# Tuning a minibinder against a streptococcal HAD hydrolase

The target is a Streptococcus hydrolase of the HAD superfamily, possibly a single domain of it. The site is a mostly helical surface, with a hydrophobic patch among polar and charged side chains.

Target sequence: MKFVFDLDGTLCFDGMTMSNDLQKVLLTAPKYGHEIIFATARSYRDCLSILEGELRKLTVVGLNGGEVFQDGHLVSQYTIPSHALRTIVSYCDIYNLPYFIDDTFNYAIQNPEQIPFLSNVDPLNKARILPVHELNEPIKVVIPLVEHEDLREDLIFNLNKLECLDLSYHDIERCLYINPKGVTKASTVLNHFGKDFVAFGNDQNDISLFKNAIYGVQIGDYPYLKNFADEVIPAINAIIAEKIKLLFEKF

Starting 64-residue binder: QAYSGYTRKERAYRRLLAKKVVDLGDMAHKGKISAEEAHETSQEIMRKAFSMTPEEALEFLKSL

Backbone model:
Amino acid sequence: MKFVFDLDGTLCFDGMTMSNDLQKVLLTAPKYGHEIIFATARSYRDCLSILEGELRKLTVVGLNGGEVFQDGHLVSQYTIPSHALRTIVSYCDIYNLPYFIDDTFNYAIQNPEQIPFLSNVDPLNKARILPVHELNEPIKVVIPLVEHEDLREDLIFNLNKLECLDLSYHDIERCLYINPKGVTKASTVLNHFGKDFVAFGNDQNDISLFKNAIYGVQIGDYPYLKNFADEVIPAINAIIAEKIKLLFEKF
Amino acid sequence: QAYSGYTRKERAYRRLLAKKVVDLGDMAHKGKISAEEAHETSQEIMRKAFSMTPEEALEFLKSL
């Protein structure tokens, strides 16, 4: 069976580490004939503080479905069209908006003081910060709107005119997430690995996974995922590890 | 209408500027112009609008 796990808020609660209990149970998956797939908003680059040793060789669907890594190597990516990326950046420059743009491994950034996840970016210090015009394979854009909420509706309305983007606004984080049209955690998992999977997740970007999973376990109490979950469990490492073990035995 | 740090006139021309830039991006998406033409035109319009007063920028953008 395929088991798909989010990282932040599901297996990682400090932005930096996975508990030993979780690591041990995940590494037992081959004994049951199971395959582990991580499905995350993070670039693989940014997963490398959380995933150590043998976990780094496992499948990572990064950037909300925008990339796939296997055995520590890029297998596929889905890029934002050049005209759309230039339009997004120009819109941001008109209002001096913050943004973070993931390229294949490198990234571009504007107003880094407004990027809430910056401390988790590139933990191994191997990426380059590129000017936007040097980006070759832009995969995902994040636009924090905490200080610009009056622009949210206008930005979404205008960028949707391009008809080549998937826009997702997170109303707790107050960030707009942008991938190419049709690219989600679920679409990439389905395209690369098929329909039969168990999902563990905690947040809005996991809704599409749960809609397509044969069984969904929600970690924590995010209200908008609950309607798609088969179970909800507390965000406690020992409880999550025991649930994984039980489901490894069941499937 | 939430606070954005811009005056009413600054918001007005910036909203129109953003609309012009996105319309150029949409034309590029539809193949009516190249992505490079859309970008270069957008950057020129932005540069001109930012060099003007808000009132001048609004009149400039309306003339396009």
């Amino acid at each position: 069976m395929k088991f798909v796990f989010d990282l932040d808020g599901t297996l990682c609660f400090d932005g930096m580490t996975m508990s030993n209990d979780l690591q041990k149970v995940l590494l037992t998956a081959p004994k049951y004939g199971h395959e582990i797939i991580f499905a995350t908003a993070r670039s693989y680059r940014d997963c490398l503080s959380i995933l150590e040793g043998e976990l780094r060789k496992l499948t990572v669907v990064g950037l909300n479905g925008g990339e796939v890594f296997q055995d520590g190597h890029l297998v596929s990516q889905y890029t934002i069209p050049s005209h759309a990326l230039r339009t997004i950046v120009s819109y941001c420059d008109i209002y001096n908006l913050p943004y973070f743009i993931d390229d294949t491994f490198n990234y571009a950034i504007q107003n880094p003081e407004q990027i809430p996840f910056l401390s988790n970016v590139d933990p191994l210090n191997k990426a380059r910060i590129l000017p936007v015009h040097e980006l070759n394979e832009p995969i995902k854009v994040v636009i924090p709107l905490v200080e610009h909420e009056d622009l949210r509706e206008d930005l979404i309305f205008n960028l949707n005119k391009l008809e080549c983007l998937d826009l997702s606004y997170h109303d707790i984080e107050r960030c707009l997430y942008i991938n190419p049209k049709g690219v989600t955690k679920a679409s990439t998992v389905l395209n690369h690995f098929g329909k039969d999977f168990v999902a563990f997740g905690n947040d809005q970007n996991d809704i599409s996974l749960f809609k397509n999973a044969i069984y969904g376990v929600q970690i924590g109490d995010y209200p908008y995922l609950k309607n798609f979950a088969d179970e909800v469990i507390p965000a406690i490492n020992a409880i999550i590890a025991e649930k994984i073990k039980l489901l490894f035995e069941k499937f | 209408q939430a606070y954005s740090g811009y005056t009413r006139k600054e918001r007005a021309y910036r909203r129109l500027l953003a609309k012009k830039v996105v319309d150029l991006g949409d034309m590029a998406h539809k193949g009516k112009i190249s992505a490079e033409e859309a970008h270069e035109t957008s950057q020129e319009i932005m540069r001109k609008a930012f060099s003007m007063t808000p009132e001048e920028a609004l009149e400039f953008l309306k003339s396009l």

Two binder helices cover the target's Ile94 and Tyr95 and reach His83, Arg86 and Lys161. Throughout, residues numbered up to 64 are the binder's, and higher numbers are the target's. Every structure and effect described here comes from computational prediction rather than measurement.

## Step 1: A18Y, V22I, H29D

The binder's Ala18 rests on the target's Tyr91, and Val22 on Thr87, Asn158 and Lys161. His29 hydrogen-bonds to His83 and the Leu162 backbone.

The variant's predicted grip loosens sharply, leaving no reliable pose. Tyrosine may be too large for alanine's space, although any of the three mutations could be responsible.

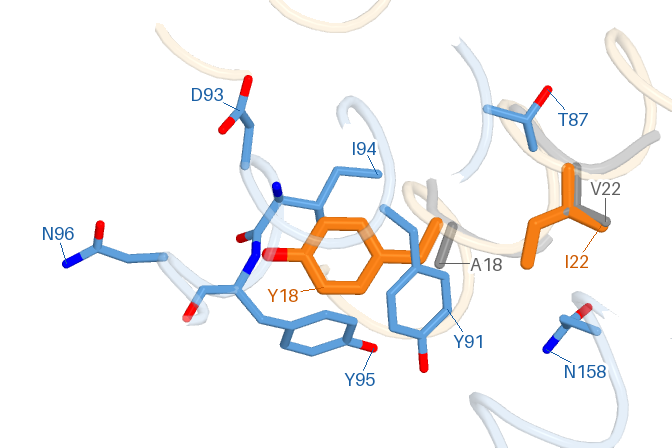
A18Y and V22I overlaid on the earlier pose near Thr87, Tyr91 and Asn158, with old side chains gray, new ones orange and target residues blue. Here and below, any dashes link polar atoms that lie close in one sampled model; the text follows the consensus of the predictions, so the two can differ.

## Step 2: R15F, V22N, A28T

Arg15 hydrogen-bonds through its backbone to the target's Tyr95, Val22 meets Thr87, Asn158 and Lys161, and Ala28 touches His83.

Introduced into the running best, these mutations produce a large loss in predicted binding. No dependable pose emerges. Replacing a packed valine with polar asparagine is one plausible cost.

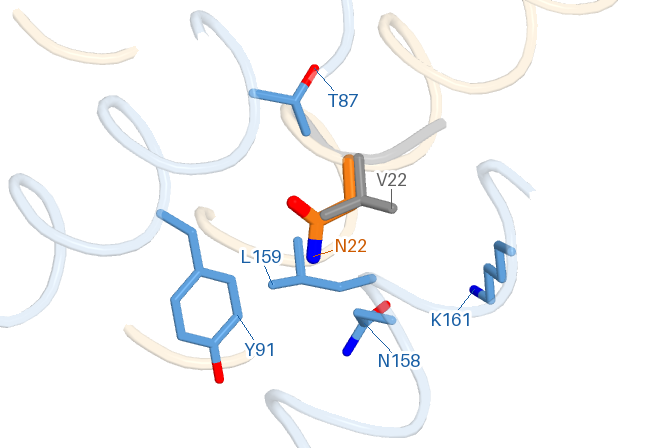
V22N overlaid on the earlier pose, beside the target's Thr87, Asn158 and Lys161.

## Step 3: Q1M, H29A, M46K

Gln1 has no steady partner, His29 bridges the target's His83 and Leu162, and Met46 lies against Ser90 and Ile94.

The prediction is much weaker binding, with the binder's placement uncertain. Alanine cannot make histidine's side-chain hydrogen bonds, and lysine would bring a charge against hydrophobic Ile94. Either could hurt.

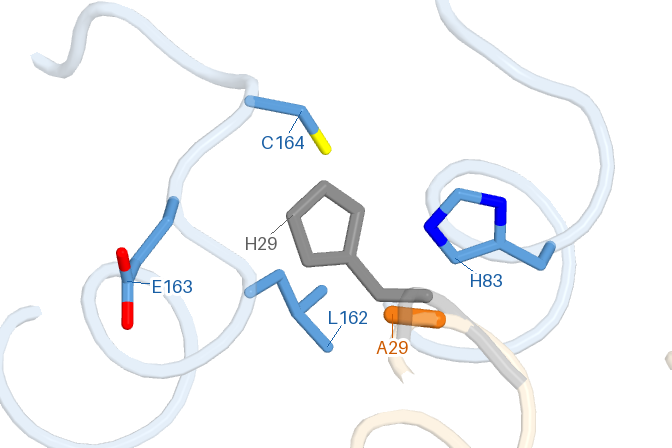
H29A beside the target's His83, Leu162, Glu163 and Cys164.

## Step 4: R14I, A28V, A35E

Arg14 lies across the target's Ile94 and Tyr95 and hydrogen-bonds to the Ile94 backbone. Both alanines touch His83.

The modelled interaction is greatly weakened, and the binder finds no settled position. Isoleucine cannot supply arginine's side-chain hydrogen bond, while valine and glutamate may crowd His83.

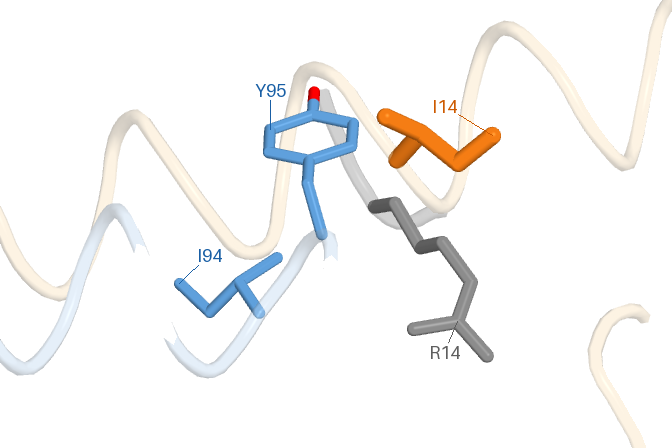
R14I overlaid on the earlier pose, beside the target's Ile94 and Tyr95.

## Step 5: A18Y, H39N, F50Y

Ala18 contacts the target's Tyr91, His39 leans on Arg86, and Phe50 covers Ile94.

The binder's predicted hold is far weaker, with no trustworthy pose. A second loss involving A18Y fits the idea of limited room there, but neither variant isolates it.

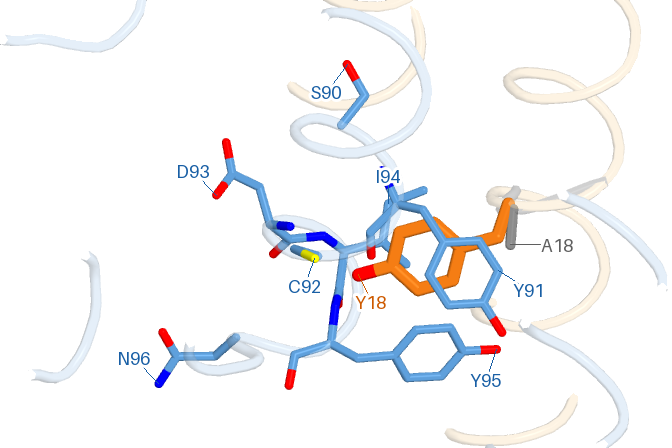
A18Y overlaid on the earlier pose, near the target's Tyr91, Ile94 and Tyr95.

## Step 6: Q1M, A2L, D26M

Gln1 and Ala2 make no lasting contact, and Asp26 only grazes the target's Lys161 and Leu162.

Computed binding is stronger, so this variant becomes the running best. Met26 now rests on Lys161, Met1 meets Asp150, and Leu2 brushes Asn96. Methionine may suit the hydrocarbon stem of lysine, which offers a nonpolar surface despite its charged tip. Elsewhere, the binder's Lys19 is no longer near like-charged Lys161, and Tyr6 leaves Tyr95.

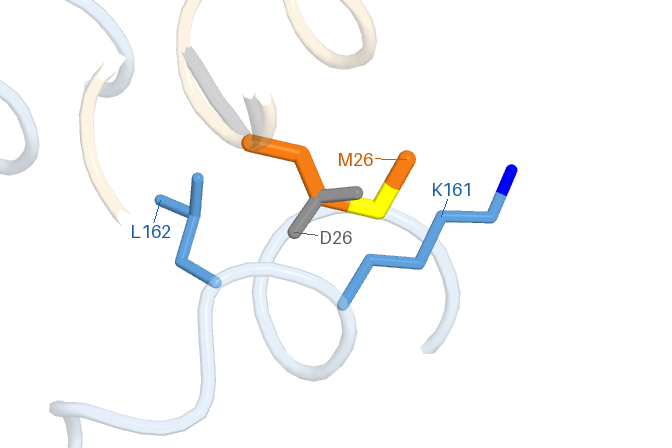
D26M beside the target's Lys161 and Leu162.

## Step 7: Y3D, V21L, A35V

Tyr3 has no stable contact at this stage. Val21 sits on the target's Ile94, and Ala35 on His83.

The predicted grip slackens greatly, and no clear pose remains. Both contacting side chains grow, so they may overfill spaces that are already snug.

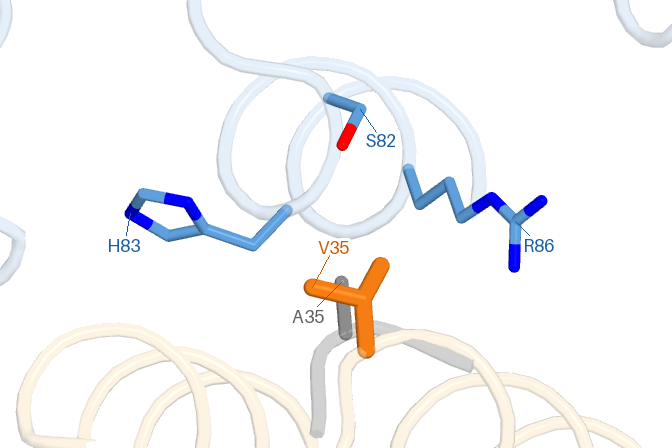
A35V beside the target's Ser82, His83 and Arg86.

## Step 8: R15K, A35S, E36D

Arg15 bonds to the target's Tyr95 through its backbone, Ala35 touches His83, and Glu36 scarcely reaches Arg86.

Together these mutations produce a gain in predicted binding, and all are carried forward. Ser35 stays against His83 and adds hydrogen bonds to its backbone and to Arg86. Asp36 forms a salt bridge with Arg86, and Lys15 keeps the backbone bond. The new polar network probably explains the gain, with the shorter acid perhaps better placed to meet the arginine.

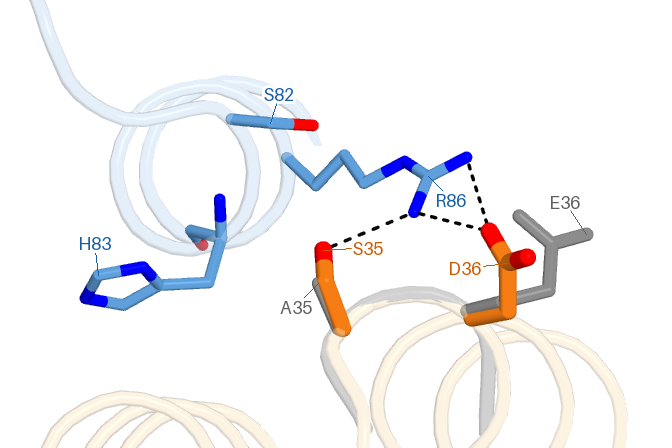
A35S and E36D beside the target's Ser82, His83 and Arg86.

## Step 9: L2F, Y6N, L17I

In the new running best, Leu2 brushes the target's Asp150 and Leu17 contacts Ile94. Tyr6 is back against Tyr95, hydrogen-bonding to its backbone.

The prediction here is weaker binding. Neither Phe2 nor Asn6 holds a steady contact, and Val22 leaves Thr87, though Ile17 still meets Ile94. Asparagine is probably too short to replace the tyrosine.

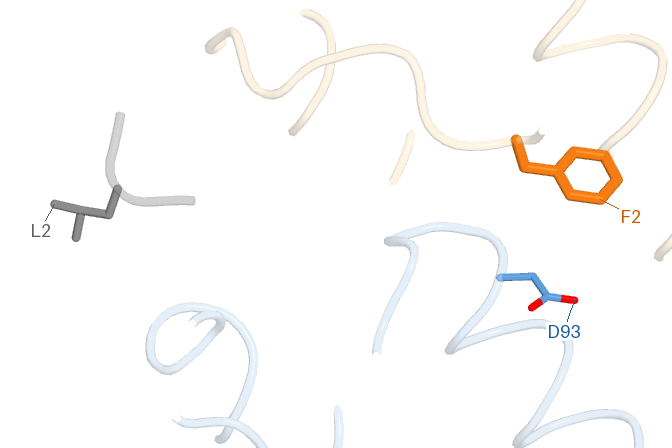
L2F near the target's Asp93, with the old binder overlaid on the new pose.

## Step 10: Y6W, V22T, D36Y

Tyr6 bonds to the target's Tyr95 backbone, Val22 touches Thr87, Asn158 and Lys161, and Asp36 pairs with Arg86.

In this variant, the computed interaction is weakened. Trp6 touches Tyr95 without the hydrogen bond, Tyr36 gives up the salt bridge, and Ser35 loses part of its network. Thr22 gains hydrogen bonds to Asn158 and Lys161, and Asp23 pairs with Lys161, but these apparently do not compensate.

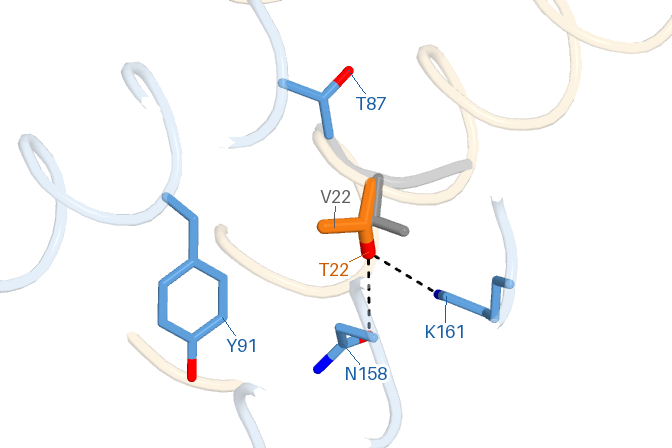
V22T among the target's Thr87, Tyr91, Asn158 and Lys161.

## Step 11: S4L, Y6L, L17F

Ser4 grazes the target's His148, Tyr6 engages Tyr95, and Leu17 lies on Ile94.

The binder's hold is predicted to be far weaker, and its position is unresolved. Leucine lacks tyrosine's hydrogen-bonding hydroxyl, and a rigid phenylalanine ring may fit poorly against Ile94.

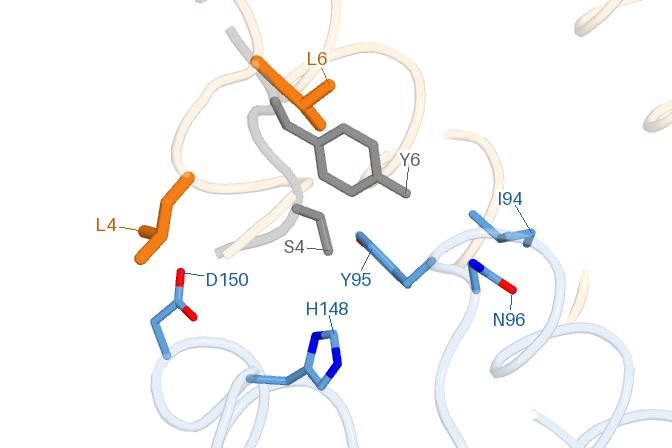
Y6L and S4L near the target's Tyr95, His148 and Asp150.

## Step 12: Y3H, R14E, H39F

Tyr3 now rests on the target's Asp150 and Leu151. Arg14 hydrogen-bonds with Ile94 and Tyr95, and His39 touches Arg86.

Modelled binding falls well below that of the running best. Glu14 keeps its packing but loses the hydrogen bonds, His3 makes no steady contact, and Phe39 stays on Arg86. Met26 also leaves Lys161, and Ser35 loses its bond to His83. Glutamate's side chain cannot donate a hydrogen bond to a backbone carbonyl, which likely contributes.

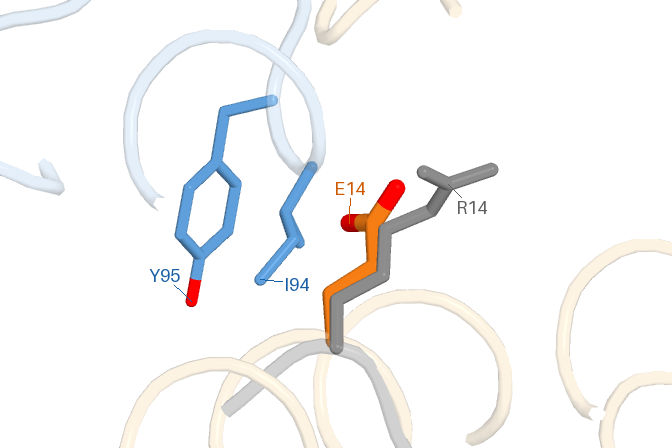
R14E beside the target's Ile94 and Tyr95.

## Step 13: S4R, K15E, L17V

Ser4 lightly touches the target's His148, the Lys15 backbone bonds to Tyr95, and Leu17 meets Ile94.

The predicted grip loosens markedly. Yet Arg4 gains a salt bridge with Glu147, Glu15 and Val17 keep their partners, and the visible loss is just Val22 leaving Thr87. The contacts do not explain so large a drop.

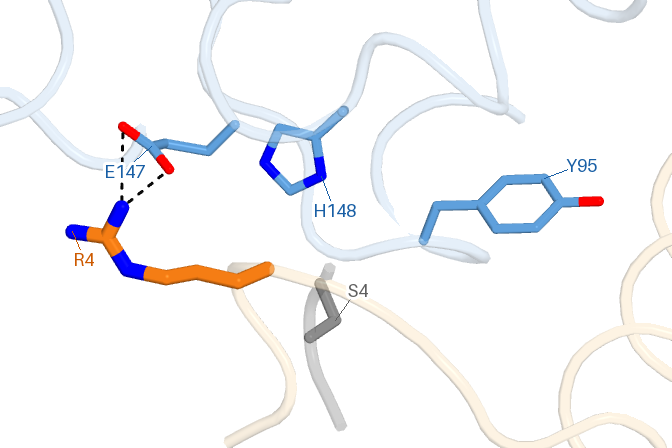
S4R near the target's Tyr95, Glu147 and His148.

## Step 14: M26Q, H29S, S35A

Met26 rests on the target's Lys161, His29 spans His83 and Leu162 through Cys164, and Ser35 bonds to His83 and Arg86.

These mutations produce about no net change in predicted binding, so the running best stays. Ser29 preserves the hydrogen bonds to His83 and Leu162, suggesting the ring is dispensable. Ala35 loses serine's bonds, perhaps offset by Gln26 bonding to the Lys161 backbone and Asp23 pairing with that lysine.

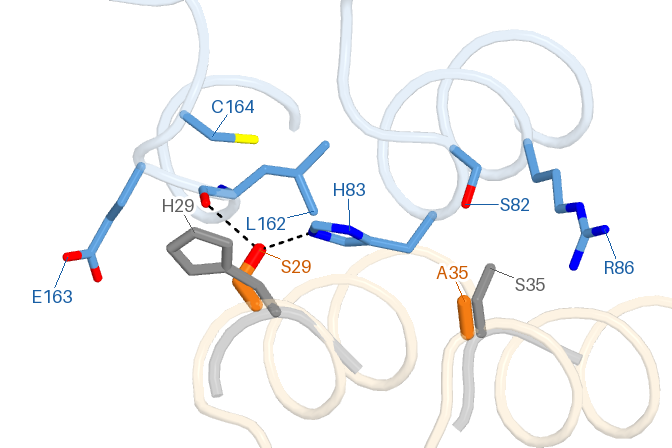
H29S and S35A near the target's His83, Arg86 and Leu162.

## Step 15: K15A, V21D, S35W

Lys15 makes its backbone bond to the target's Tyr95, Val21 covers Ile94, and Ser35 nestles beside His83 and Arg86.

The prediction is much weaker binding, without a convincing pose. Aspartate would bury a charge against Ile94, and tryptophan probably cannot fit where serine does.

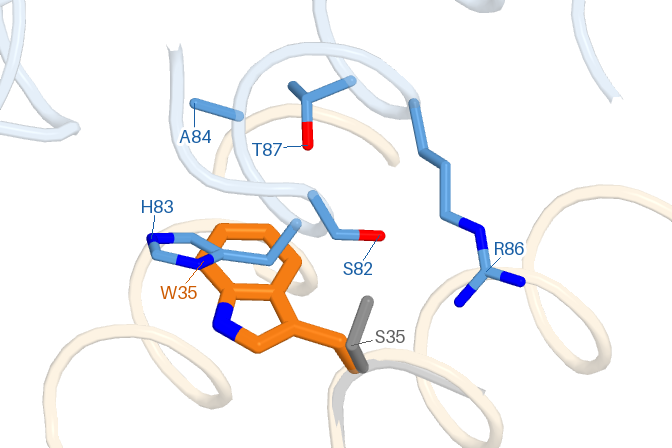
S35W overlaid on the earlier pose, near the target's His83, Arg86 and Thr87.

## Step 16: Y3R, A28N, M46T

Tyr3 contacts the target's Asp150 and Leu151, Ala28 touches His83, and Met46 reaches Ser90 and Ile94.

The modelled interaction is severely weakened. Arg3 only skims Glu147 and Glu149, and Thr46 has no steady partner. Asn28 stays on His83, but Ser35 loses contact with that histidine. Threonine likely lacks methionine's reach, and asparagine may disturb the fit around His83.

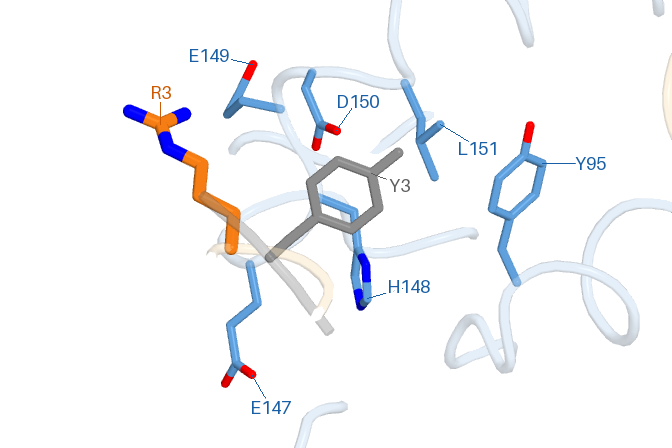
Y3R near the target's Glu147, Glu149, Asp150 and Leu151.

## What this target wants

The overall best is the step 8 design, carrying Q1M, A2L, R15K, D26M, A35S and E36D. Its interface is confidently modelled, and its predicted binding is far better than the starting binder's.

Final sequence: MLYSGYTRKERAYRKLLAKKVVDLGMMAHKGKISSDEAHETSQEIMRKAFSMTPEEALEFLKSL

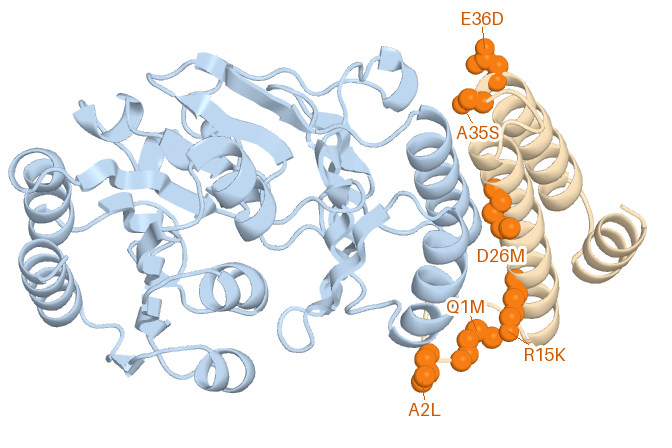
The final complex, with the target pale blue, the binder pale orange and side chains that differ from the start as orange spheres.

The predictions favor a hydrophobic cover over the target's Ile94, built from Leu17, Val21, Met46 and Phe50. Beside it, Tyr6 and Arg14 combine packing with hydrogen bonds to the target's backbone, while compact Ala18 and Val22 fit against Tyr91 and Thr87.

Around His83 and Arg86, they favor small residues at binder positions 28 and 35, a hydrogen-bonding histidine or serine at 29, and aspartate at 36. At 26, a long neutral side chain appears to suit Lys161.

They argue against charges at 21 or 46, bulk at 18, 28 or 35, and giving up the hydrogen bonds at 6 and 14. Because mutations always come in groups here, each of these preferences remains an inference.